Side chains at the interface of a minibinder with lumazine synthase

A lone tyrosine, the only one in the target chain, marked the site on 6,7-dimethyl-8-ribityllumazine synthase that concerns us here. Facing that site was a minibinder of 63 residues. Every structure and effect described here was computed, and none was measured.

Target sequence: MTDGFAISLVVGAFHRESCETMVSEALSVASALGLDVRDEVWVPGSMEKPLATKRLLERDDIDAVVVLGIIERGETAHGHVMGQAVIQALINLQLETNKPVGVGILGPDILPEQIPPRLGPYAQSAVRAVHAMLIP

Starting binder: MTEEERRDAAFDFLFEIVRSAVARGLTMTERSLAHTVNQVSLFMDVPAEGLLPEFLREARKLQ

The predicted pose of the binder on its target:
């Protein structure tokens, strides 16, 4: 099918098992929506997500990027500062490239017991957001 | 944080995003503004319906 949109995934390796679940959920929703997933790019952590996303968005054959992960609960100020900086960078990339970025990033204030029930919904919401921005 | 504090912080972040776009000479469409609310809502765990109407109204004034 040549009329589908192509997307790629950028995934942080922190909490790898949980992030693998997010990828599985994202792939399932992308398939159901008819999105072609071209790349699954794993990066060490959230600070590496903007550059990986930029490289993918600059490709002519990629229409959007979905970014998945978990921000570690560290010292409170560092987690919030890092999280907002990453989100701001991803929004700037959307505006600069005129291509949507879907964000499914848990934390930084998330408790361990809150993680499992949110993995599916966050991944699904990020993919659906990108799809909604791609269709006319 | 309390629910009210998270909501206020979400608005602060949303308006910072719009001001950044304006400073770059960019205009965010209503579709992009709604998308941004959904992304911030998910990230900060704040219901989008509590943010979107006010954000759209005020963002238009900034652009």
């Amino acid at each position: 099918m040549t009329d589908g949109f192509a997307i790629s995934l950028v995934v942080g390796a922190f909490h790898r098992e949980s992030c693998e679940t997010m990828v599985s959920e994202a792939l399932s929703v992308a398939s159901a929506l008819g999105l072609d997933v071209r790349d699954e790019v794993w990066v060490p952590g959230s600070m590496e997500k903007p550059l990986a996303t930029k490289r993918l968005l600059e490709r002519d054959d990629i229409d959007a990027v979905v970014v998945l992960g978990i921000i570690e609960r560290g010292e409170t100020a560092h987690g919030h500062v890092m999280g907002q900086a990453v989100i701001q960078a991803l929004i700037n990339l959307q505006l600069e490239t005129n291509k949507p970025v879907g964000v499914g990033i848990l934390g930084p204030d998330i408790l361990p017991e809150q993680i499992p029930p949110r993995l599916g919904p966050y991944a699904q919401s990020a993919v659906r957001a990108v799809h909604a921005m791609l269709i006319p | 944080m309390t629910e009210e504090e998270r909501r206020d912080a979400a608005f602060d972040f949303l308006f910072e995003i719009v001001r950044s776009a304006v400073a770059r000479g960019l205009t965010m469409t209503e579709r992009s503004l709604a998308h941004t609310v959904n992304q911030v809502s998910l990230f900060m765990d704040v219901p989008a319906e509590g943010l979107l109407p006010e954000f759209l109204r005020e963002a238009r004034k900034l652009q």

In the starting model, the binder's first helix laid F13 and I17 against the target helix carrying Q84, I87 and I91. Its second helix presented R31, H35, Q39, L42 and F43, with L42 meeting our tyrosine, target Y122. Each variant was made from, and compared with, the best design so far, which we will call the reference.

Variant 1. Grafting R31L onto the starting design loosened its predicted grip on the target. From the second helix, binder R31 had hydrogen-bonded to the backbone of target A132 and I135 while resting against M133. A leucine side chain cannot make those bonds, a plausible reason for the decline, although the modelled placement was too uncertain to interpret.

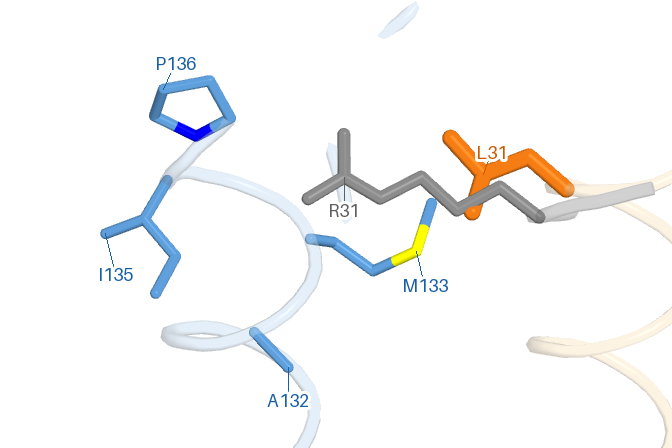
R31L beside target A132, M133 and I135, with the old side chain in gray, the new one in orange and target residues in blue. The close-ups each come from a single predicted structure, whose polar contacts are dashed; the text follows the consensus of the predictions, so the two can differ.

Variant 2. The modelled interaction made by the M44Y variant gained strength over the reference. The methionine, late in the binder's second helix, had only grazed target Q84. Tyrosine lay against target H80 and hydrogen-bonded to both H80 and Q84, suggesting that a ring tipped with a hydroxyl suited this polar patch. M44Y was carried forward.

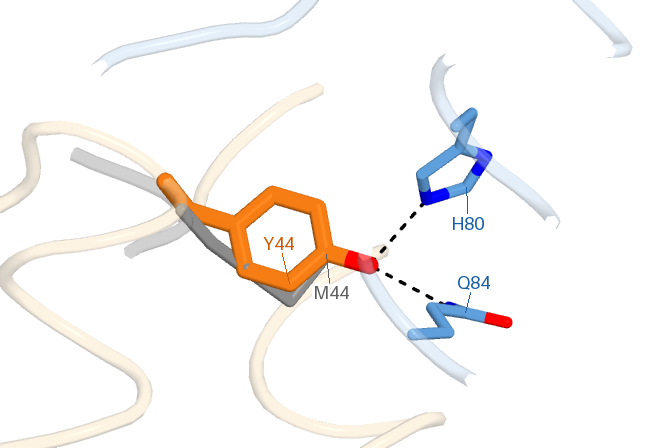
M44Y with target H80 and Q84.

Variant 3. Given R31W, the binder was predicted to bind the target less readily. Tryptophan merely brushed target M133, and the arginine's bonds to the backbone of A132 and I135 disappeared. Binder F13 picked up target Q88, but a rigid ring was apparently a poor substitute for a long, flexible hydrogen-bond donor. Arginine stayed.

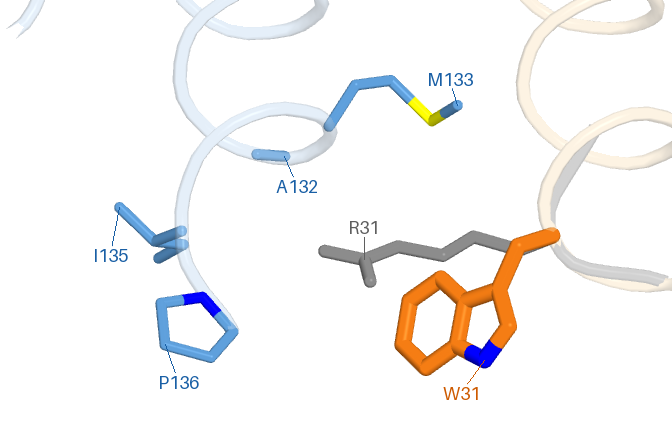
R31W near target A132, M133 and I135.

Variant 4. With I17S, the computed affinity of the binder for the target fell steeply. In the first helix, I17 had made a hydrophobic contact with target I91. Small, polar serine probably gave up that fit and may have weakened the helix, but the variant could not be positioned reliably, so its contacts remained unknown. Isoleucine was retained.

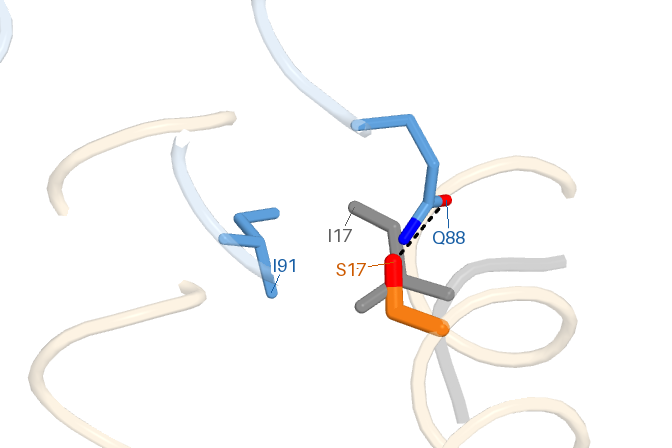
I17S alongside target Q88 and I91.

Variant 5. The R31K variant's predicted affinity came out lower than that of the reference. Lysine preserved the positive charge, the contact with target M133 and the bond to the I135 backbone, but missed A132. Elsewhere, binder M1 parted from target D109, and binder F43 from target G107. Any of these losses might have contributed, and the mutation was set aside.

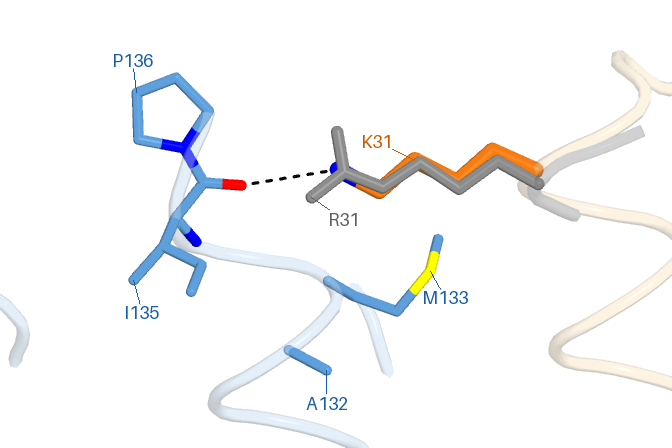
R31K with target A132, M133 and I135.

Variant 6. Bearing the Q39I mutation, the binder was predicted to bind the target much more strongly. This second-helix glutamine had hydrogen-bonded to the backbone of target V101 and leaned on V103. Isoleucine surrendered the bond, kept V103 and added target I87, while binder M1 lost touch with target D109. Burying a nonpolar side chain among nonpolar neighbours was presumably worth more than the hydrogen bond. Q39I joined M44Y in the reference.

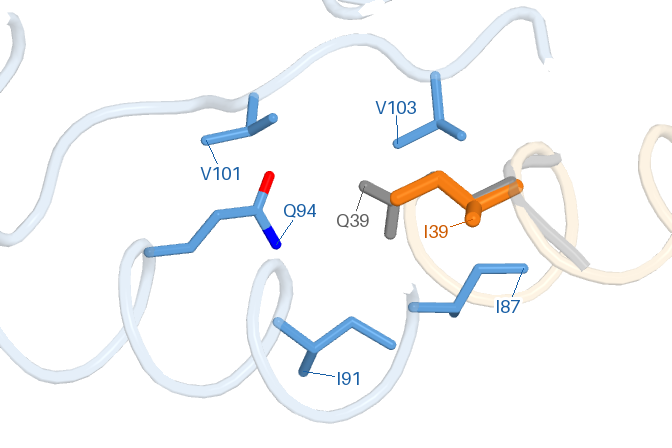
Q39I among target I87, I91, V101 and V103.

Variant 7. Introducing L42V left the modelled grip on the target essentially unchanged. In the second helix, L42 had rested against target Y122 and hydrogen-bonded to it through its own backbone. Valine lost that bond but touched both Y122 and G104. Binder M1 and R6 also reached target D109, and binder F43 made a backbone-to-backbone bond with target G107. These extra contacts brought no clear advantage, and leucine remained.

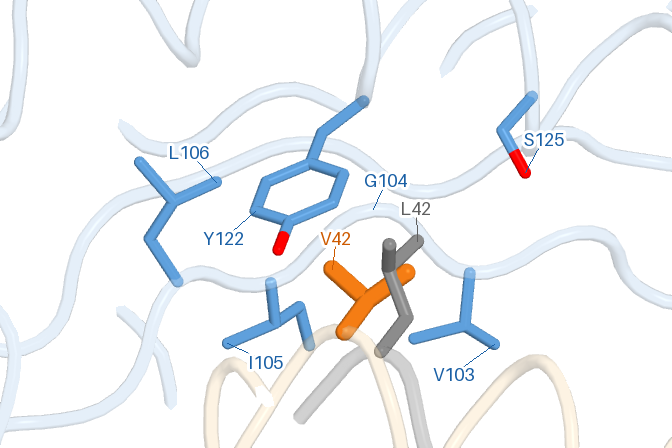
L42V beside target G104, Y122 and S125.

Variant 8. The predicted interaction made by the F13D variant lost a great deal of strength against the reference. The first-helix phenylalanine had covered target Q84 and I87, whereas aspartate scarcely reached Q84 and Q88. Binder I39 gained target I91 and binder F43 gained Q84, while Y44 lost its bond to target H80. A short, charged group probably could not replace a ring over a hydrophobic surface, and F13 was kept.

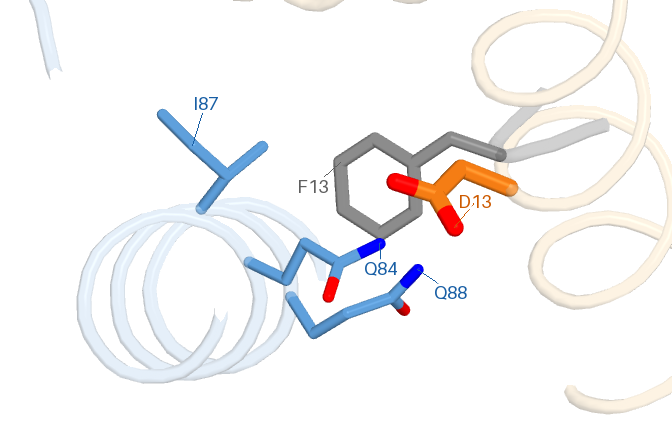
F13D facing target Q84, I87 and Q88.

Variant 9. Carrying L42Q, the binder was expected to bind the target about as before. Glutamine still lay against target Y122, but the hydrogen bond at this position now went to the backbone of target I105. Binder F43 gained target Q84, while binder H35 and Y44 let go of A129 and H80, respectively. Gains and losses may have balanced, and the reference stood.

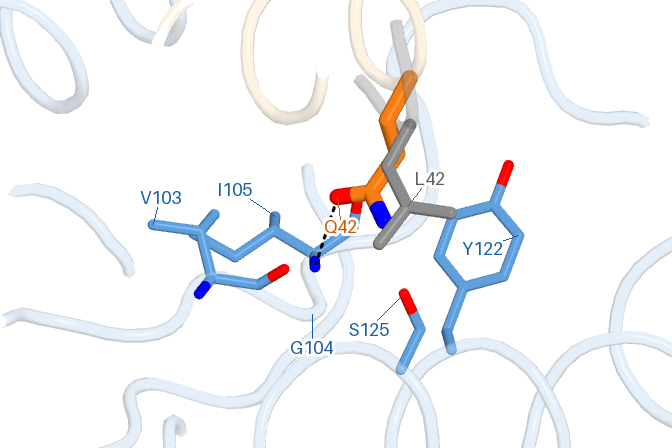
L42Q near target I105, Y122 and S125.

Variant 10. With E16L, the computed affinity stayed roughly where it was. The first-helix glutamate had only skimmed target Q84 and Q88, and leucine did no more than skim Q88. This side chain seemed too peripheral for its charge to matter much, and the mutation was not adopted.

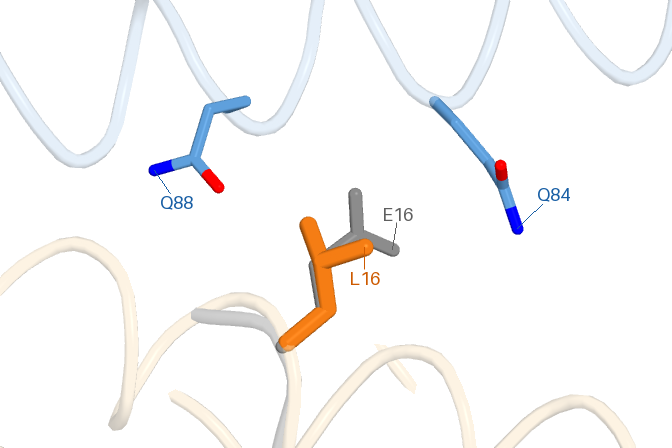
E16L with target Q84 and Q88.

Variant 11. The L26H variant's predicted affinity came out higher than that of the reference. In the loop between the binder's first two helices, histidine sat against target L95 just as leucine had. The only other change was a lost hydrogen bond from binder R24 to target N92, so the contacts did not explain the gain. L26H entered the reference alongside Q39I and M44Y.

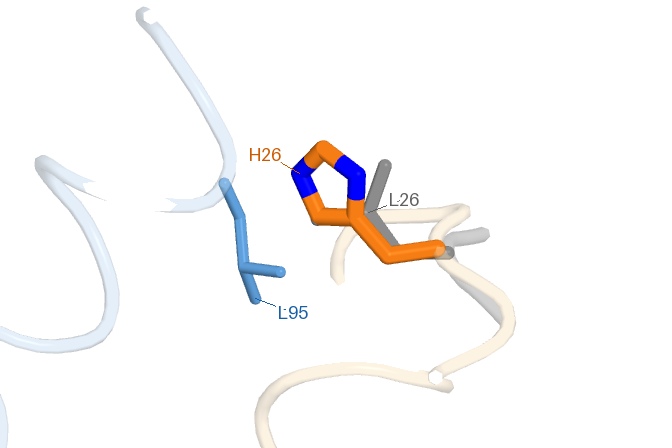
L26H next to target L95.

Variant 12. Bearing E16P, the binder was predicted to bind far less strongly. The glutamate's glancing contacts with target Q84 and Q88 gave way to no lasting contact, and binder Y44 lost its bond to target H80. Recall that leucine had been tolerated here. The likely trouble was therefore the backbone: proline lacks the amide hydrogen a helix needs, and it sat immediately beside binder I17. The mutation was dropped.

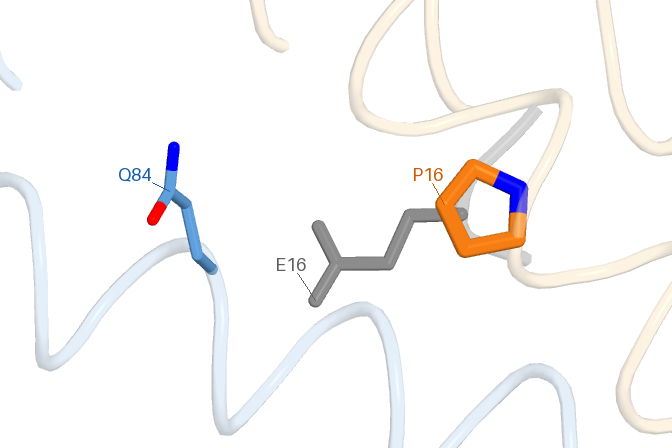
E16P near target Q84.

Variant 13. Grafting F43W onto the reference left its predicted grip much the same. The second-helix phenylalanine had nestled against target G83, I87 and P108. Tryptophan kept these and extended to I71, H80 and the stretch from I105 to G107. Binder L42 gained target S125 and binder Y44 gained P108, but I39 lost target I87. The larger ring may have filled space at a neighbour's expense, and phenylalanine stayed.

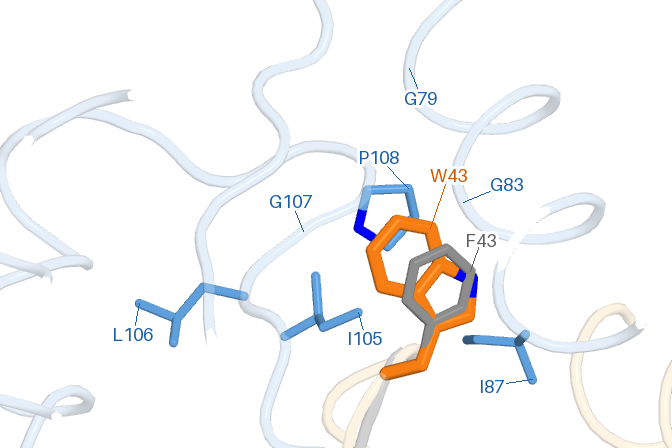
F43W among target G83, I87, I105, G107 and P108.

Variant 14. Made on the current reference, the R31K variant roughly kept the strength of the modelled interaction. This time lysine reproduced the arginine's bonds to the backbone of both target A132 and I135, along with its M133 contact. Set beside variant 5, that suggested lysine could serve when its surroundings let it make the same bonds. The reference kept R31.

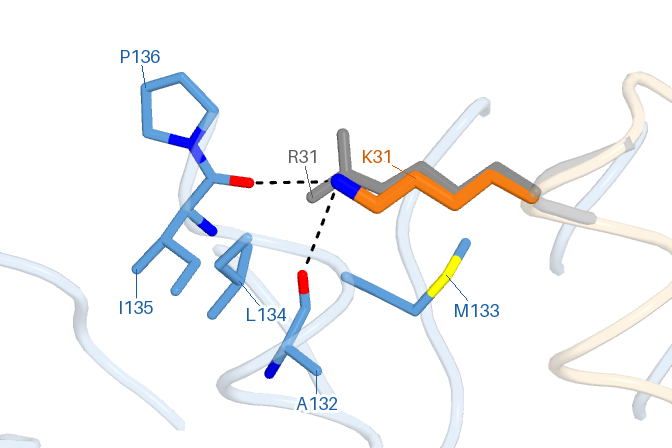
R31K alongside target A132, M133, L134 and I135.

Variant 15. Given F43Q, the binder was expected to bind the target less readily. Glutamine held on to target I87 and bonded to the G107 backbone, but gave up G83 and P108. Binder Y44 also separated from target H80, while binder M28 gained target L95. Since tryptophan had been tolerated, the missing aromatic surface was a likely cause, and F43 was retained.

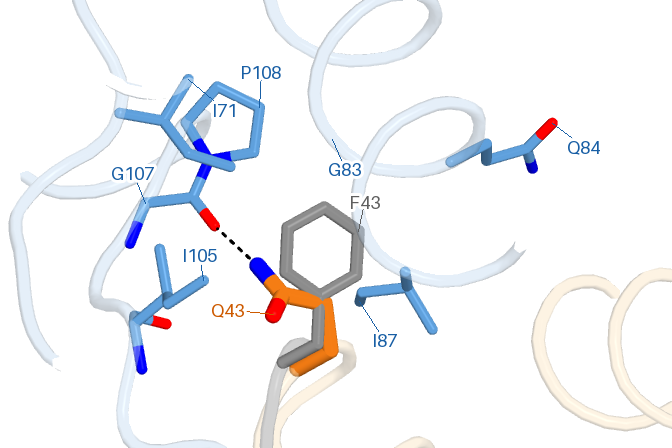
F43Q with target G83, I87, G107 and P108.

Variant 16. With D45E, the predicted affinity held about level. In the loop after the binder's second helix, aspartate had formed a salt bridge with target R118. The longer glutamate kept the bridge, lay along R118 and hydrogen-bonded to target Y122, while binder Y44 lost its hold on target H80. Either acid appeared adequate, and D45 remained.

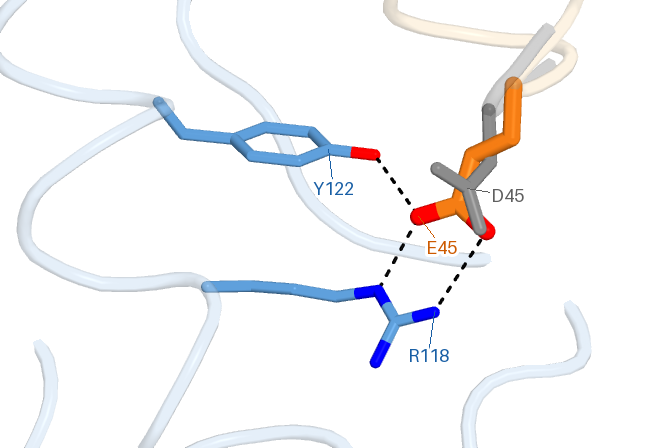
D45E beside target R118 and Y122.

The best design overall was thus variant 11, which combined L26H, Q39I and M44Y. Its predicted binding was far better than that of the start, and its interface was modelled with confidence.

Final binder: MTEEERRDAAFDFLFEIVRSAVARGHTMTERSLAHTVNIVSLFYDVPAEGLLPEFLREARKLQ

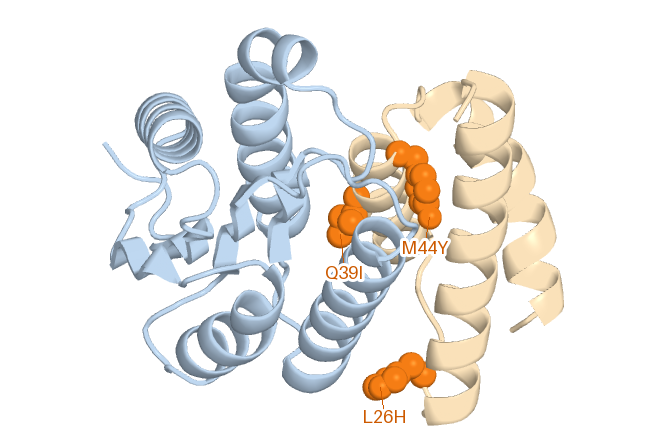
The whole final complex, with the target in pale blue, the binder in pale orange and the side chains of L26H, Q39I and M44Y as orange spheres.

So what did this target want from a binder? The predictions favored a hydrophobic centre around target I87, I91 and V103, supplied by binder F13, I17 and I39, with an aromatic ring at position 43 against target G83 and P108. Around it, they favored a long hydrogen-bond donor at binder position 31 for the backbone of target A132 and I135, where arginine was more dependable than lysine. They preferred tyrosine at 44, although its contact with target H80 could be lost without a clear penalty, and histidine at 26, for reasons the contacts left open.

Binder R24 and D45 formed salt bridges with target E96 and R118, and binder H35 hydrogen-bonded to target Q94 and the V101 backbone, but no variant tested the need for those bonds. Position 42, opposite our tyrosine, accepted leucine, valine or glutamine. What the predictions disfavored on the binder was polar or charged side chains in the hydrophobic centre, leucine or tryptophan at 31, and proline within the first helix.